# Mutating a minibinder against D,D-heptose 1,7-bisphosphate phosphatase

The target is D,D-heptose 1,7-bisphosphate phosphatase from unclassified Candidatus Omnitrophota.

Target sequence: MLNRKLLPLVVRTSPTGHFKKIVFLDRDGVINRFPGQSAYVTGLQDFHLIPGALRGIRRLADAGFEVNVISNQGCIARKLITPRALRGLTARMLTKVKKAGGRIQGVFYCPHQTSDQCFCKKPNTLLFKKALRGRKLDLSKVFFIGDSREDVEAAKRLGCRSLLVLSGRTRRRDLKKFEPKPDVVKKDLLEAARWIVQKRS

Starting binder: NDDNNPIIKANGFRVEIVGVDDDGNVIIFVSEDDGADDDDEPEGELGILSPRSFLLLLQAIASASSPLSMDDVRRIVARIQ

Computed backbone of the complex, before any changes:
């Protein structure tokens, strides 16, 4: 009943274009500082950009990538942040991205916690497919930059290329037994973006 | 508090004033007003508008002689930004 009313939260920007290549980004631990195990970003006081993140997003935009954020935000189901407050935080992030010369075309949040047994929480691919809007794209030109096992698993399920960054949940010491294996490991979003752009050149 | 953001409803659209940026621009979230709870509104378009452009958007939504689509609103927001 309440869980049926928790729909994915989507914030889009304009304009929309006909992009042939896409980067998906996790938010926490990729764009902003990872809040810690069992912790949440519940307001602007908890939201701190990782150095270089805005430059990384600008590089992807300059290279012609559509950029979409896909993030699990179970803090909604736990009532630690309201949908309106999350929209406000998202607006602040998108304003900073735009000021830095980047662009994020859409932000897609799963509002559920694991016990809700939803269909949108990563590693499910529903939100990625919603962002793709039925387009038939060459998946070798689609990348997902994430900081966790769920992110790499989602990329594998979608069939796109996975980049794992060490700026969030996953530390270098975790890599030895990390499964599924990411296609690429980088320090942070800036280095991942540099690699993606160079890969195309 | 973000929960107290003003919401303006007209001609089937809901305009939430999300904040003001450092340059004085009004940050809005525009969605279809389909009768759902304001807290349950799942999808919409973000706009960053000067105060003048914000007024023009509200006037365009309020005075539309026929229903606008969400794509029409997206185009207006893109043009004004």
């Amino acid at each position: 009943m309440l869980n049926r009313k928790l729909l994915p939260l989507v914030v889009r920007t304009s304009p929309t274009g006909h992009f042939k290549k896409i980067v998906f980004l996790d938010r926490d631990g990729v764009i902003n500082r990872f809040p810690g195990q069992s912790a949440y970003v519940t307001g602007l006081q908890d939201f701190h950009l990782i150095p270089g993140a805005l430059r990384g997003i600008r590089r992807l935009a300059d290279a012609g990538f559509e950029v979409n954020v896909i993030s699990n935000q179970g803090c909604i189901a736990r009532k630690l942040i309201t949908p309106r407050a999350l929209r406000g935080l998202t607006a602040r992030m998108l304003t900073k991205v735009k000021k830095a010369g980047g662009r994020i075309q859409g932000v897609f949040y799963c509002p559920h916690q694991t016990s809700d047994q939803c269909f949108c929480k990563k590693p499910n691919t529903l939100l990625f497919k919603k962002a793709l809007r039925g387009r038939k794209l060459d998946l070798s030109k689609v990348f997902f930059i994430g900081d966790s096992r769920e992110d790499v698993e989602a990329a594998k399920r979608l069939g796109c290329r996975s980049l794992l960054v060490l700026s969030g949940r996953t530390r270098r010491r975790d890599l030895k037994k990390f499964e599924p294996k990411p296609d690429v490991v980088k320090k942070d979003l800036l280095e991942a973006a540099r690699w993606i752009v160079q890969k195309r050149s | 508090n973000d929960d107290n953001n003003p919401i303006i409803k007209a001609n089937g659209f809901r305009v939430e004033i999300v904040g003001v940026d450092d340059d004085g621009n009004v940050i809005i979230f525009v969605s279809e007003d389909d009768g759902a709870d304001d807290d349950d509104e799942p999808e919409g378009e973000l706009g960053i508008l000067s105060p003048r452009s914000f007024l023009l958007l509200l006037q365009a939504i309020a005075s539309a002689s026929s229903p606008l689509s969400m794509d029409d609103v997206r185009r207006i927001v893109a043009r004004i930004q």

Every structure and binding outcome described here is computed rather than measured.

1. Hypothetically, would E to F at position 43 make this binder worse or better? Result: Worse, in the prediction, than the starting design, which remains the reference. Binder E43 lies against target V10 and forms salt bridges with target R12 and K130. Phenylalanine cannot pair with those charges, a likely cause, though the mutant cannot be placed reliably on the target.

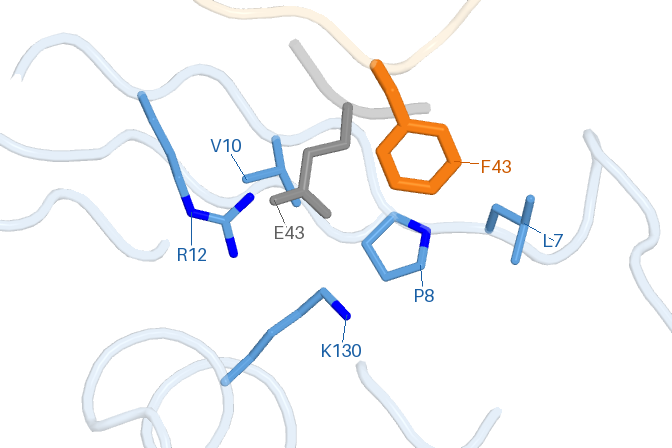
E to F at position 43 near target V10, R12 and K130, with the old side chain gray, the new one orange and target residues blue. Each close-up shows one of several predicted models, with close polar atoms joined by dashes; the text goes by what most predictions agree on, which may be fewer bonds.

2. Would E to D at position 16, F to W at 29 and E to D at 43 strengthen the predicted grip? Result: No, they weaken it. In the reference, binder E16 pairs with target R87, and binder F29 rests on target V11 and R87. Shorter acids and a larger ring may fit poorly, but the mutant's placement is uncertain and no single mutation can be blamed.

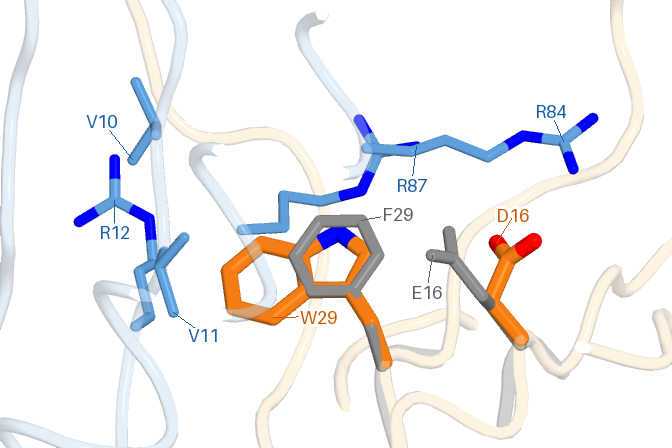
F to W at position 29 and E to D at 16, overlaid on the reference pose near target V11, R84 and R87.

3. Would P to R at position 42, E to D at 45 and L to D at 46 hurt the binder's grip? Result: Yes, binding is predicted to weaken. Binder P42 and L46 form backbone hydrogen bonds with target V10 and R12, while binder E45 touches target R12, T13 and S14. No dependable pose emerges, but an acid probably suits target V11, A91 and L94 less well than the leucine does.

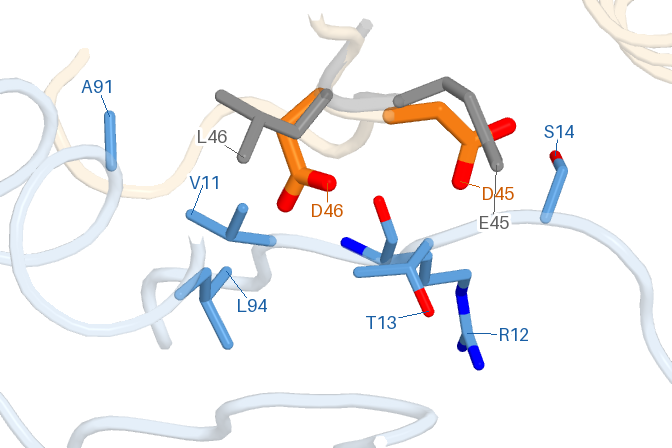
L to D at position 46 and E to D at 45, overlaid on the reference pose near target V11, R12, A91 and L94.

4. Does G to Y at position 47 help or hurt? Result: It helps predicted binding greatly, and this mutant becomes the reference. Neither residue keeps steady contact with the target, and binder E45 loses a hydrogen bond to the backbone of target S14, so contacts do not explain the gain. Replacing a flexible glycine may steady the binder's fourth strand, which pairs with the target.

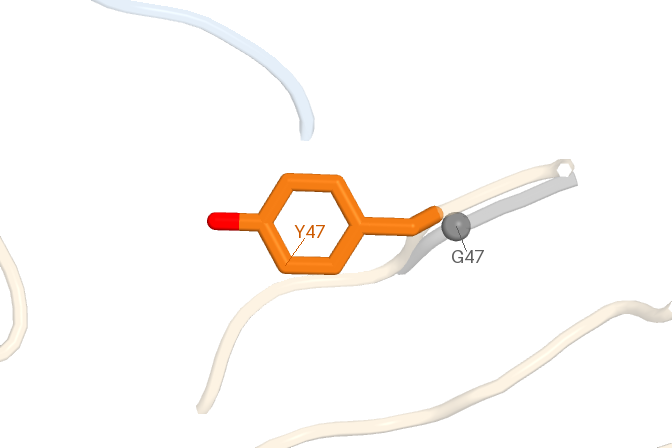
G to Y at position 47, with no target residue close enough to draw.

5. Hypothetically, would D to K at position 39 make binding worse or better? Result: Neither, by prediction, so the reference stays. Binder D39, in a loop, touches target R84, whereas lysine finds no lasting partner. Binder L46 also loses touch with target V11. The loop contact appears dispensable.

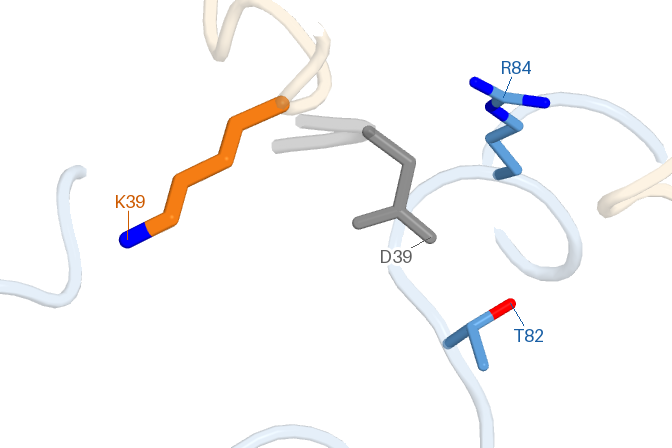
D to K at position 39 near target T82 and R84.

6. Would E to Q at position 43 strengthen the grip? Result: No, the predicted grip is far weaker. Glutamine still touches target V10 and adds a hydrogen bond to the backbone of target P8, but the salt bridges to target R12 and K130 disappear. Because the two side chains are similar in size, the missing charge is the likely cause.

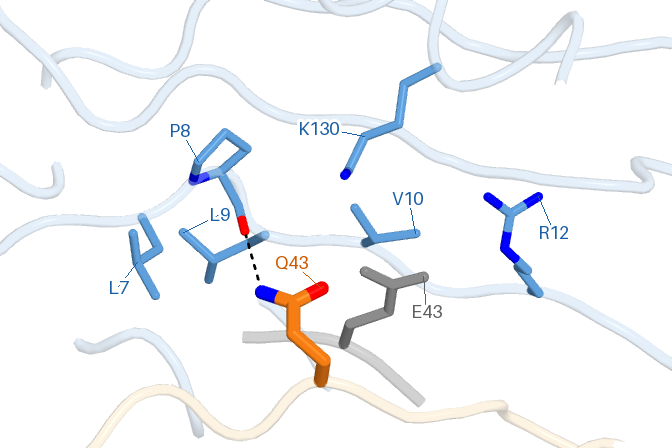
E to Q at position 43 near target P8, V10, R12 and K130.

7. Would D to H at position 2, F to S at 29 and D to T at 39 hurt the grip? Result: Yes, modelled binding weakens sharply. In the reference, binder D2 touches target A85, binder F29 covers target V11 and R87, and binder D39 meets target R84. Serine may leave a gap where the ring sits, but the mutant's pose is unreliable and the effects cannot be separated.

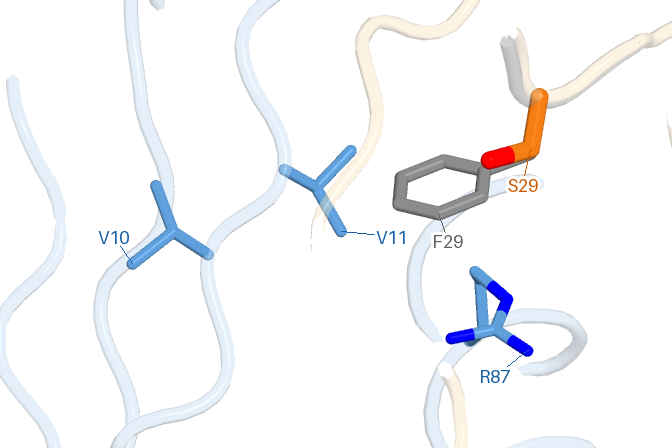
F to S at position 29, overlaid on the reference pose near target V10, V11 and R87.

8. Do F to H at position 29, E to D at 43 and E to K at 45 help or hurt? Result: They hurt predicted binding badly. The ring beside target V11 becomes more polar, the acid reaching target R12 and K130 shortens, and a positive charge replaces the glutamate against target R12. Any of these could matter, and there is no trustworthy pose to distinguish them.

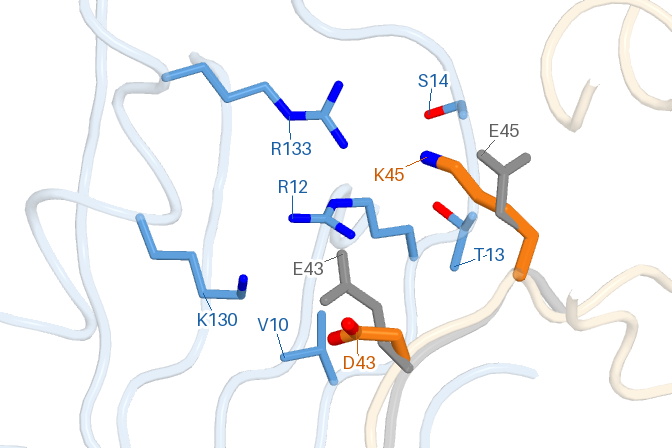
E to D at position 43 and E to K at 45, overlaid on the reference pose near target R12, K130 and R133.

9. Hypothetically, would I to W at position 48 make binding worse or better? Result: Better, as computed, and this mutant becomes the reference. Isoleucine, on the binder's fourth strand, only grazes target T95 and K98. Tryptophan spreads across target T13, L94, T95 and K98 and hydrogen-bonds to T95. Its broad ring seems to fill the space between a target loop and helix.

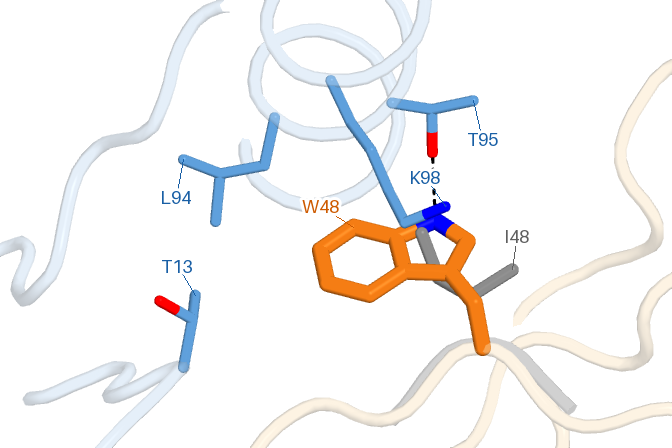
I to W at position 48 near target T13, L94, T95 and K98.

10. Would W to D at position 48 strengthen the grip? Result: No, a much weaker grip is predicted. Aspartate gains a salt bridge to target K98 but gives up the ring's packing and hydrogen bond. Binder N5 and E16 also lose bonds to target R84. A charge pair apparently cannot replace broad surface contact here.

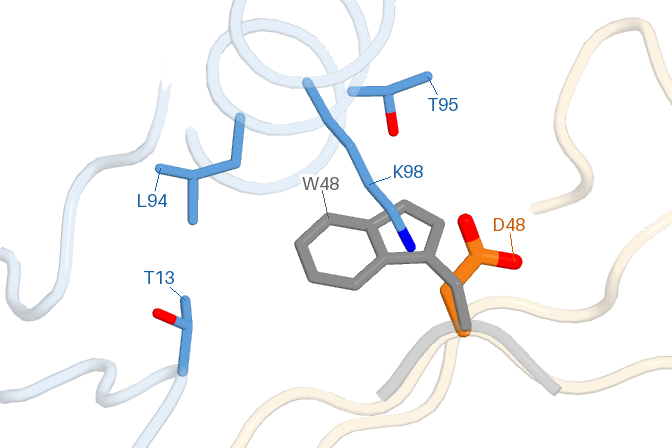
W to D at position 48 near target T13, L94, T95 and K98.

11. Would E to Y at position 43 hurt the grip? Result: Yes, binding is expected to weaken. Tyrosine lies against target V10 and R12, but the salt bridges to target R12 and K130 are gone. As with phenylalanine and glutamine, a neutral side chain seems a poor match for this positive patch.

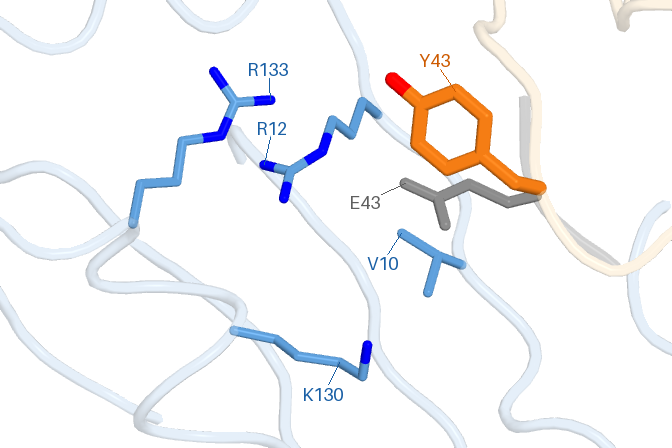
E to Y at position 43 near target V10, R12 and K130.

12. Does A to Y at position 36 help or hurt? Result: Neither, in the prediction, and the reference is unchanged. This binder loop position has no persistent target contact with either side chain, so the extra bulk probably adds little to the interface.

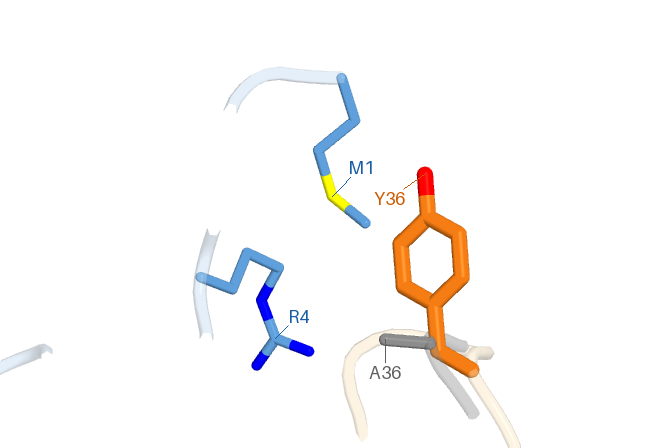
A to Y at position 36, shown with target M1 and R4.

13. Hypothetically, would N to E at position 5 make binding worse or better? Result: Predicted binding is about the same, so the reference stays. This loop residue trades a backbone hydrogen bond to target R84 for packing against it. Binder D2 and D3 lose contacts with target T82, R84 and A85, suggesting that the binder's tip can rearrange at little cost.

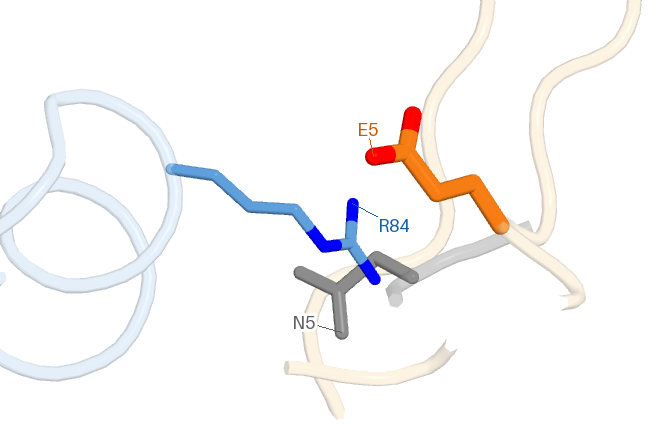
N to E at position 5 near target R84, with the reference binder overlaid on the mutant's pose.

14. Would E to V at position 41, G to V at 44 and E to D at 45 strengthen the grip? Result: Yes, predicted binding strengthens, and all three mutations enter the reference. Binder V44 keeps the backbone hydrogen bonds to target V10 and R12 and adds packing against target V11 and R87, while binder F29 shifts from target V11 to A91. Binder V41 retains the backbone bond to target R87, and binder D45 just brushes target R12 and P15. Valine suits strands, making position 44 a plausible contributor, but no mutant isolates it.

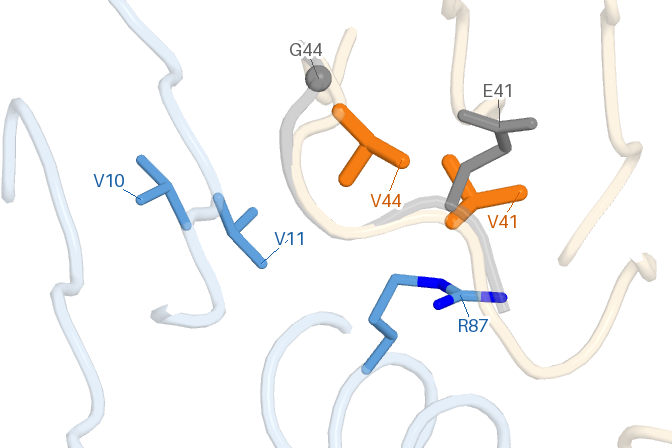
G to V at position 44 and E to V at 41 near target V10, V11 and R87.

15. Would R to V at position 14, E to V at 32 and W to I at 48 hurt the grip? Result: Yes, modelled binding weakens. Binder V14 removes a positive charge near target R84 and R87, and position 32 has no steady target contact either way. Isoleucine touches target T95 and K98 but loses T13, L94 and the hydrogen bond, which may outweigh any relief from repulsion.

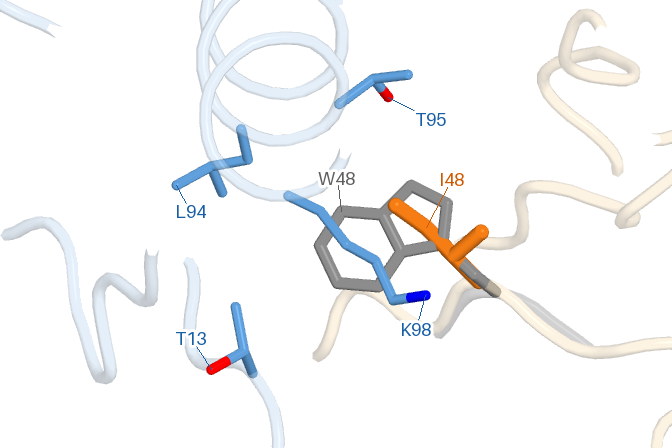
W to I at position 48 near target T13, L94, T95 and K98.

16. Does L to R at position 46 help or hurt? Result: It hurts predicted binding severely. Arginine keeps most of leucine's contacts and adds hydrogen bonds to target T95 and the backbone of target A91. However, binder W48 loses its packing against target T13 and L94 and its bond to T95. A long, charged side chain probably suits this nonpolar patch poorly and displaces its neighbor.

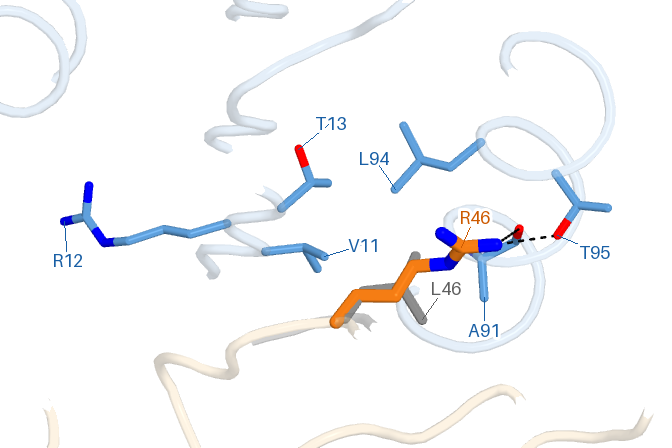
L to R at position 46 near target V11, A91, L94 and T95.

17. Hypothetically, would R to P at position 14, E to A at 16 and V to L at 41 make binding worse or better? Result: Worse, by prediction. Leucine preserves the backbone bond to target R87, but alanine loses the salt bridge to target R84. Proline removes a repelling charge yet may distort the binder's second strand. Their separate effects are unknown.

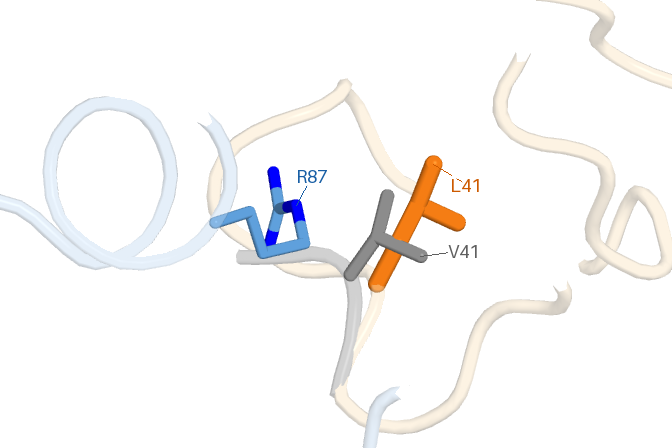
V to L at position 41 near target R87.

The best design is mutant 14, predicted to bind far better than the start and with a confidently modelled interface. It carries E to V at position 41, G to V at 44, E to D at 45, G to Y at 47 and I to W at 48.

Final binder: NDDNNPIIKANGFRVEIVGVDDDGNVIIFVSEDDGADDDDVPEVDLYWLSPRSFLLLLQAIASASSPLSMDDVRRIVARIQ

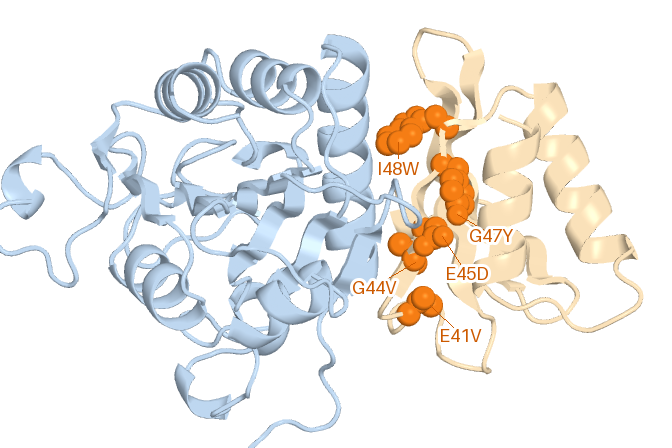
The final complex, with the target pale blue, the binder pale orange and side chains that differ from the start as orange spheres.

The predictions favor a binder whose backbone at positions 42, 44 and 46 pairs with the target strand at V10 and R12. They favor glutamate at 43 for target R12 and K130, nonpolar leucine at 46 for target V11, A91 and L94, and a large aromatic at 48 for target T13, L94, T95 and K98. Tyrosine at 47 is strongly preferred to glycine despite making no steady contact. Valine at 44, phenylalanine at 29 and glutamate at 16 look useful, though only combined mutations support them.

The predictions argue against neutralizing position 43, putting a charge at 46 or shrinking 48. The single loop mutations tried at 5, 36 and 39 make little predicted difference.